Interviewer: The target is a ThuA domain-containing protein from Alphaproteobacteria.

Target sequence: MPEPKPRALIVHGGLELHQPRQGAEKVADMLTGSGMDVTVSDDANALVAPDVGQMALVVPVITGGTMPREKITPLLDALRNGTGMAGYHHCMSTTFRDVPQFRYAAGCTWVAHPGNIMCYRVHVTQPDDPIMAGITDFDHVSEQYYMHFDPAVEVLAETTFSGEHHPWRTNITMPVTFKTHYGAGRIFFTALGHTADELDLPDLRPVLHRGLLWAAGQGEAALRAIG

Starting minibinder: MAEALAMVEEVMRTSTDPYLPDSLETLRSLIEHLMAAEEAAARGEDPEENRAKAERNRLEAMNMVQELAYEFKEAGDLAHLREMERILRLLQ

A model of the two together, with the target as the first chain:
């Protein structure tokens, strides 16, 4: 019998200026194109459903939002037991930011984007990682995210703040793209992707796609097939 | 622009939102850079470059005001939403 397709759950919400539905649709296209069975929802409660641990991957495309901390346990249990999570930009880094247990799993929390839209350099720190295959240092014109982040993250790309708009943060280096774990769960994040159109940028789309598949538990061959 | 800056500073003093202080700081800085670049251009200091810098900061300040307006609207803070709308008009 053919094996059932690995499942992914994408949940979108929050501020419309981030185009969460369109971003969720692009993530869904990436995952479907890689052979996953994708469910897209606009209900944040889907992330804490009793059966969420049946997902290979969850992708919160949610700016902010609330989740009562007593309800988060099914998601954290799923991640601890091997369900992956991936997000980009406002996703994960702002999702449920009042829930410390989720912050620990997500590995980061957005703080600010000094200067708003800036031209800044992204430096690839792990060029041999399959997620970063074929990506070299590039200039990016968008929000430059200042974040609090977990020291355990494995940084794949980074950026340095000039201090122009927040001078107390001059020459501070910040992760842009990272991976980490929560229990057996693989966690992937990139700070890029302010709008849905940015997800199609050549220095972002393959990285996000590979990060999603890595978080879903797929191996190097699947990642290297992207792109 | 001095009036827009004073209004931003007043919003910074009066808002109790836990997440917007650093966004308001970004807006204040954009307006300060706008004013500094306009003054430098008016003094003849690299005037094409400083006029371009002023325009870039003006546009980004307008974008930041719109983002803050959405945040205040989502929070139900109509007084500060109206202040953002006034600041936007001054930036235009």
């Amino acid at each position: 019998m053919p094996e059932p397709k690995p499942r992914a759950l994408i949940v979108h919400g929050g501020l419309e200026l981030h185009q969460p539905r369109q971003g969720a649709e692009k993530v869904a296209d990436m995952l479907t194109g890689s052979g996953m069975d994708v469910t897209v929802s606009d209900d944040a409660n889907a992330l804490v459903a009793p059966d969420v641990g049946q997902m290979a991957l969850v992708v919160p495309v949610i700016t902010g939002g609330t989740m009562p901390r007593e309800k988060i346990t099914p998601l954290l249990d799923a991640l601890r037991n091997g369900t992956g999570m991936a997000g980009y930009h406002h996703c994960m880094s702002t999702t449920f930011r009042d829930v410390p247990q989720f912050r620990y799993a997500a590995g980061c929390t957005w703080v600010a984007h000094p200067g708003n839209i800036m031209c800044y350099r992204v430096h690839v720190t792990q060029p041999d990682d399959p997620i970063m295959a074929g990506i070299t240092d590039f200039d990016h014109v968008s929000e430059q995210y200042y974040m609090h982040f977990d020291p355990a993250v494995e940084v794949l790309a980074e950026t340095t703040f000039s201090g122009e708009h927040h001078p107390w943060r001059t020459n501070i280096t910040m992760p842009v793209t990272f991976k980490t774990h929560y229990g057996a769960g693989r966690i992937f994040f990139t700070a890029l992707g302010h709008t849905a159109d940015e997800l199609d940028l050549p220095d972002l789309r393959p990285v996000l796609h590979r990060g999603l598949l890595w978080a879903a538990g797929q191996g190097e061959a699947a990642l290297r097939a992207i792109g | 622009m001095a009036e827009a800056l004073a209004m931003v500073e007043e919003v910074m003093r009066t808002s109790t939102d836990p997440y917007l202080p650093d966004s308001l700081e970004t807006l204040r800085s954009l307006i300060e850079h706008l004013m500094a670049a306009e003054e430098a251009a008016a003094r003849g200091e690299d005037p094409e470059e400083n006029r371009a810098k002023a325009e870039r900061n003006r546009l980004e300040a307008m974008n930041m005001v719109q983002e803050l307006a959405y945040e205040f609207k989502e929070a139900g803070d109509l007084a500060h939403l109206r202040e953002m709308e006034r600041i936007l008009r001054l930036l235009q």

Designer: Every structure and every effect on binding here is a computed prediction, not a measurement.

Interviewer: What does D22→E do in the binder's second helix?

Designer: It is predicted to be strongly deleterious. D22 only grazes the target's V111, A112 and H166, yet with the longer glutamate the binder cannot be placed reliably. Such faint contacts don't explain so large an effect. D22 stays.

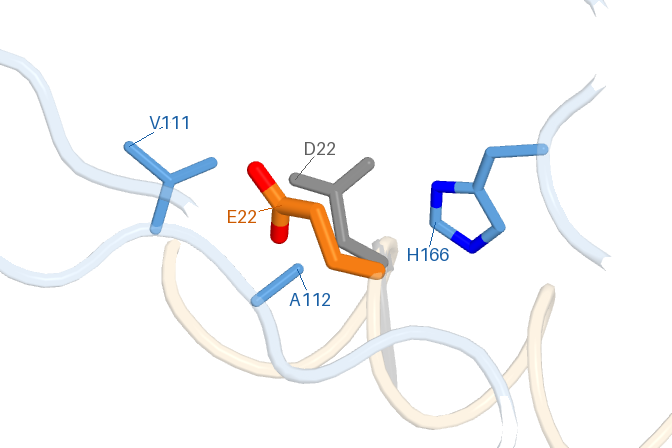
Binder D22→E, with the old side chain in gray, the new one in orange and target V111, A112 and H166 in blue. In every panel, a dashed line is a polar contact in that particular model; a bond that most other predictions lack is treated as absent in the text.

Interviewer: And M64→E, in the third helix?

Designer: This mutant ranks higher and becomes the working design. Methionine rests against the target's H113 and N116, whereas glutamate hydrogen-bonds to both. A polar partner probably suits these side chains better, even though binder E60 loses its bond to N116.

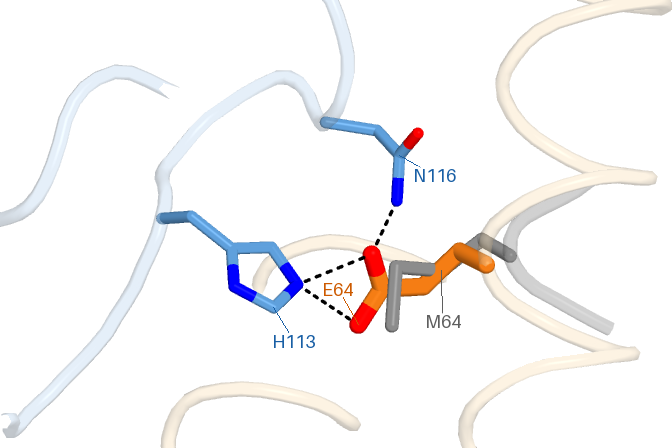
Binder M64→E beside target H113 and N116.

Interviewer: How does T26→S fare in the second helix?

Designer: Predicted binding is weaker, so T26 stays. Serine keeps threonine's contact with target P114 and hydrogen bond to H166, but bonds to the G115 backbone instead of packing there. Binder E64 also loses its bonds to target H113 and N116, which may outweigh new contacts made by binder D22 and E60.

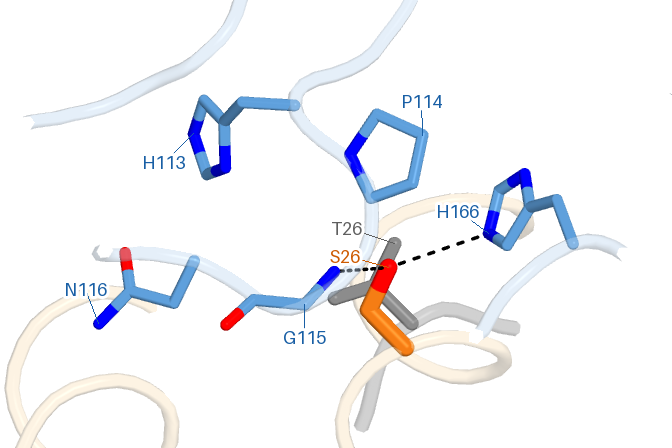
Binder T26→S with target P114, G115 and H166.

Interviewer: What about reversing a charge in the third helix, with E60→R?

Designer: The calculation favors it, and it is carried forward. Arginine keeps the hydrogen bond to the backbone of target I117, though not glutamate's packing there. Binder N63 gains a bond to target N116, so the benefit may be indirect.

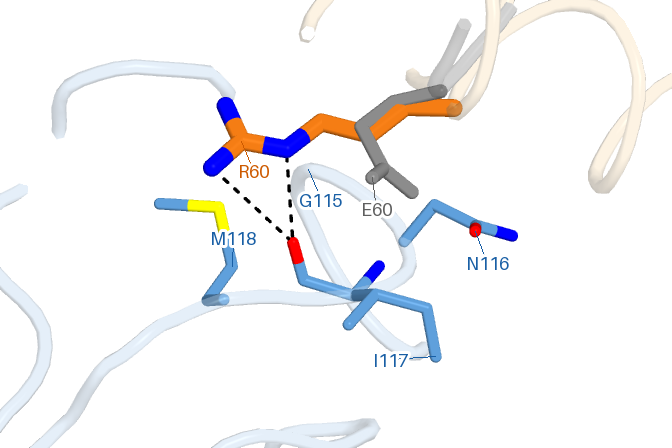
Binder E60→R near target N116, I117 and M118.

Interviewer: Further along that helix, what happens with Y70→A?

Designer: It ranks far lower than the working design. Tyrosine lies against target L15 and hydrogen-bonds to its backbone. Alanine presumably cannot reach that loop, and no dependable binding arrangement emerges.

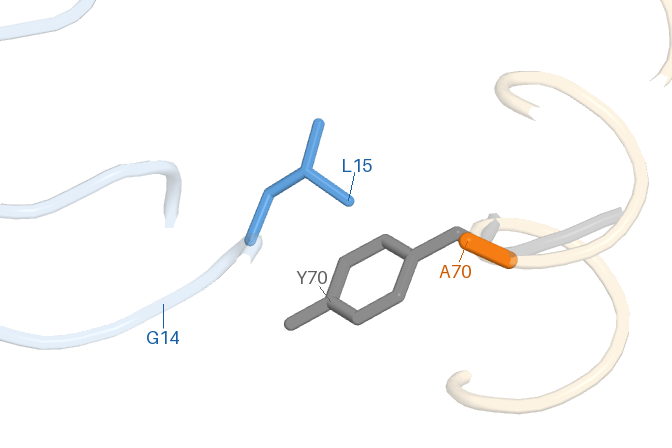
Binder Y70→A beside target G14 and L15.

Interviewer: And Y70→N?

Designer: It is also strongly disfavored, with the binder's placement again uncertain, so Y70 remains. Asparagine can form hydrogen bonds, but it is short and has no ring. Together, these mutants suggest that the position needs reach and a broad packing surface.

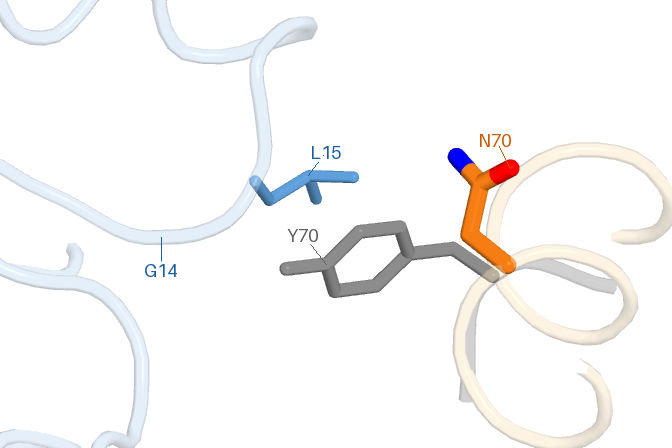
Binder Y70→N beside target G14 and L15.

Interviewer: Back in the second helix, what does L30→Q do?

Designer: It underperforms in silico and is dropped. Leucine sits against target G115 and H165, while glutamine touches and hydrogen-bonds to N116, and the binder shifts. Despite gains elsewhere, binder E25 loses its packing with target W168, and binder T26 with P114 and G115. The new bond apparently doesn't repay that disruption.

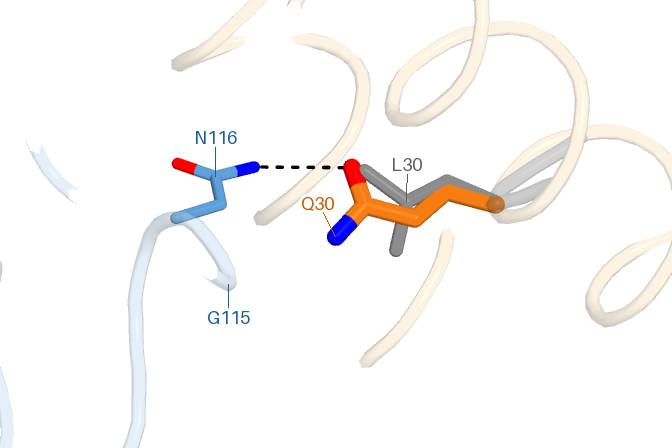
Binder L30→Q with target G115 and N116.

Interviewer: What about Y19→S in a binder loop, together with N63→D in the third helix?

Designer: The pair is predicted to be highly deleterious and is not kept. Y19 normally leans on target R97 and D98 and hydrogen-bonds to D98, while binder N63 bonds to target N116. The mutant has no trustworthy bound structure. Losing the ring could be responsible, as could turning a neutral amide into an acid, but their effects cannot be separated.

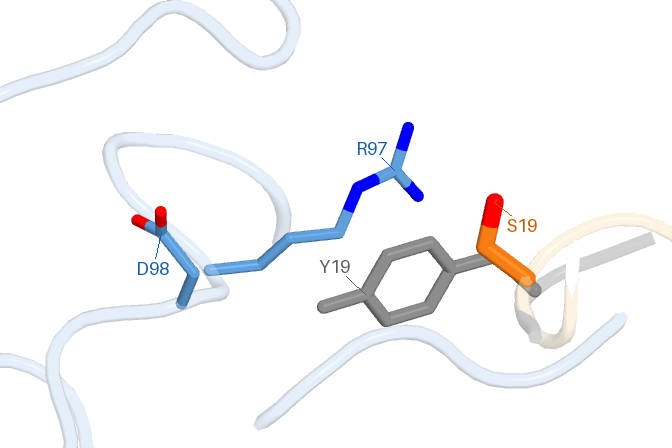
Binder Y19→S near target R97 and D98.

Interviewer: How does H33→S compare, in the second helix?

Designer: It ranks lower, so H33 stays. Histidine packs against target E164 and H165, whereas serine makes no lasting contact. It is probably too short to span the gap.

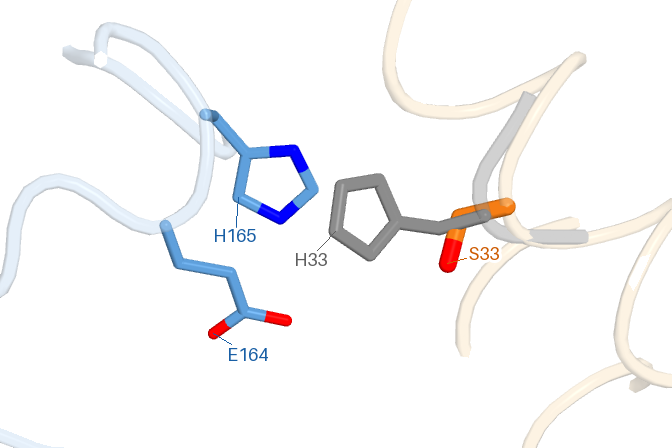
Binder H33→S with target E164 and H165.

Interviewer: And serine a turn earlier, L30→S?

Designer: The calculation disfavors it, and leucine is retained. Serine gives up the packing against target G115 and H165, and the binder moves. Binder N63 picks up contacts with target N116, E143 and H194, but binder Y19, E25 and T26 each lose some packing. Leucine may help seat the whole helix.

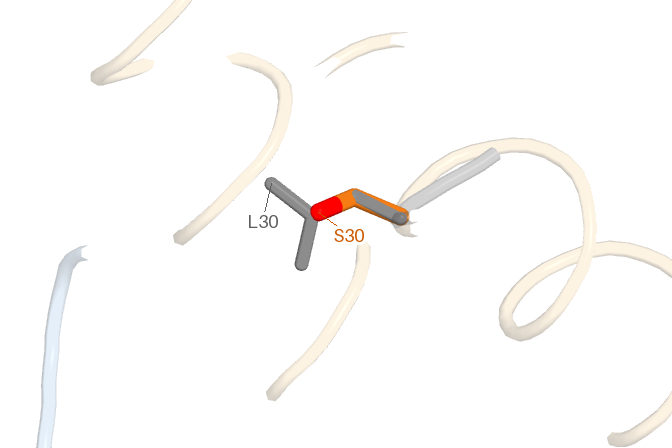
Close-up of the binder replacement L30→S.

Interviewer: What comes of Y70→W with E71→W, in the third helix?

Designer: Predicted binding is much stronger, and both enter the working design. W70 lacks tyrosine's backbone hydrogen bond but covers target G14, L15 and T63. W71 trades glutamate's salt bridge with target R97 for packing across T63, G64, T94, R97 and W110. Binder D22 also settles against target V111. Broad indole rings plausibly suit this surface, where glycines leave the backbone accessible, though this mutant doesn't divide the credit between them.

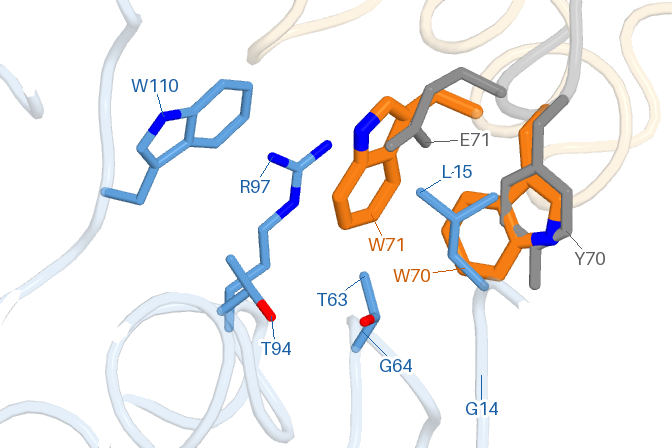
Binder Y70→W and E71→W among target G14, L15, T63, G64, T94, R97 and W110.

Interviewer: What about H33→T in the second helix with E67→Y in the third?

Designer: That mutant ranks far lower and is set aside. Threonine only brushes target H165, losing histidine's packing there and at E164. E67 touches target L17 and hydrogen-bonds to H113, while tyrosine instead lies against L15, W110 and H113. Binder W71 loses its contact with W110, perhaps through crowding. The pair does remove a negative charge near target E143, but any relief is insufficient, and either replacement could be the costly one.

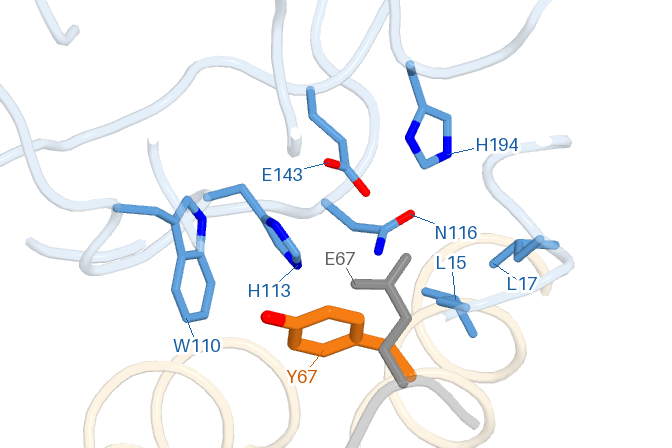
Binder E67→Y with target L15, L17, W110, H113 and E143.

Interviewer: And Y19→F combined with W71→E?

Designer: It underperforms in silico, so Y19 and W71 remain. Phenylalanine still rests on target R97 and D98 but has no hydroxyl to bond with D98. Glutamate restores the salt bridge to R97 at the expense of tryptophan's wide contact. Either loss, or both, may matter.

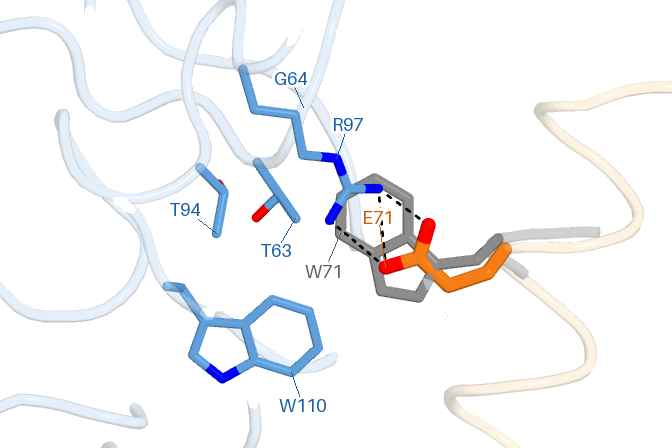
Binder W71→E near target T63, G64, T94, R97 and W110.

Interviewer: In the second helix, how do T26→Q and S29→T do together?

Designer: They are predicted to be deleterious, and neither is kept. Glutamine still packs against target P114 and G115, but swaps the hydrogen bond to H166 for bonds to the H113 and G115 backbone. S29 touches target H165 and bonds to its side chain and backbone, whereas T29 holds no stable contact. Binder N63 gains contacts, but binder E25 leaves target H166 and W168. The pair seems to loosen the hold on that histidine-bearing loop.

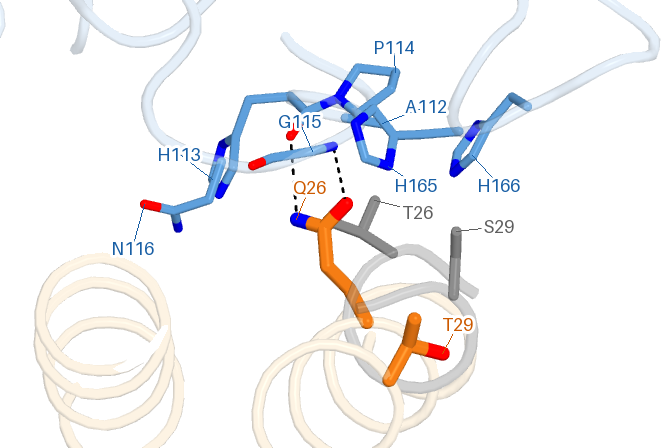
Binder T26→Q and S29→T with target H113, P114, G115, H165 and H166.

Interviewer: What does L30→M do?

Designer: Predicted binding is weaker, so leucine stays. Methionine keeps the contacts with target G115 and H165 and adds N116, so the contacts alone don't explain the result. Leucine's branched, less flexible shape may fit best, which would also agree with the glutamine and serine mutants.

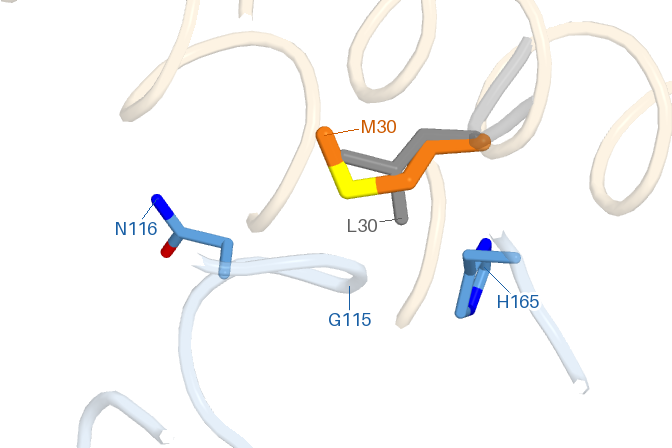
Binder L30→M beside target G115, N116 and H165.

Interviewer: Which design ranks highest overall?

Designer: The one carrying M64→E, E60→R, Y70→W and E71→W. It ranks far above the start, and its interface is predicted with confidence.

Final sequence: MAEALAMVEEVMRTSTDPYLPDSLETLRSLIEHLMAAEEAAARGEDPEENRAKAERNRLRAMNEVQELAWWFKEAGDLAHLREMERILRLLQ

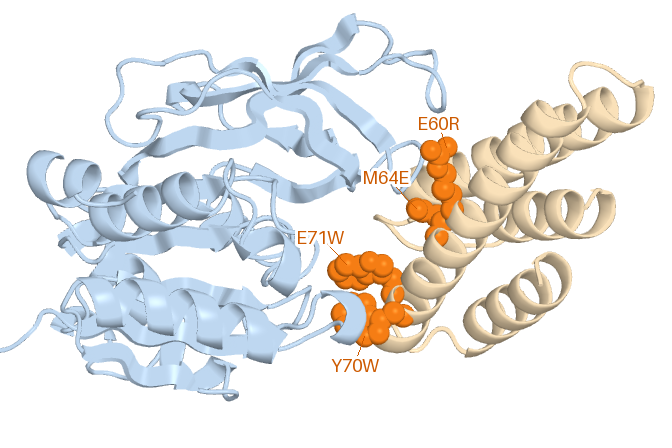
The final complex, with the target in pale blue, the binder in pale orange and the side chains that differ from the start as orange spheres.

Interviewer: So what does this target want from a binder?

Designer: On the binder's third helix, the predictions favor large aromatics at 70 and 71, spread over the target surface around L15, T63, R97 and W110. Earlier in that helix they favor polar side chains, with R60, N63, E64 and E67 hydrogen-bonding to the target loop that carries H113, N116 and I117.

On the second helix, they favor small hydroxyl-bearing residues, T26 and S29, bonded to target H166 and H165 respectively, with binder E25, L30 and H33 supplying packing. In the binder's loop, Y19 offers a ring to target R97 and a hydroxyl to D98.

They disfavor small side chains at binder positions 33 and 70, glutamate at 22, serine at 26, and glutamine, serine or methionine at 30. The replacements at 19, 29, 63 and 67 are disfavored only within pairs, so those cautions are less certain. New contacts alone are no guarantee of stronger predicted binding, especially when existing ones are lost elsewhere.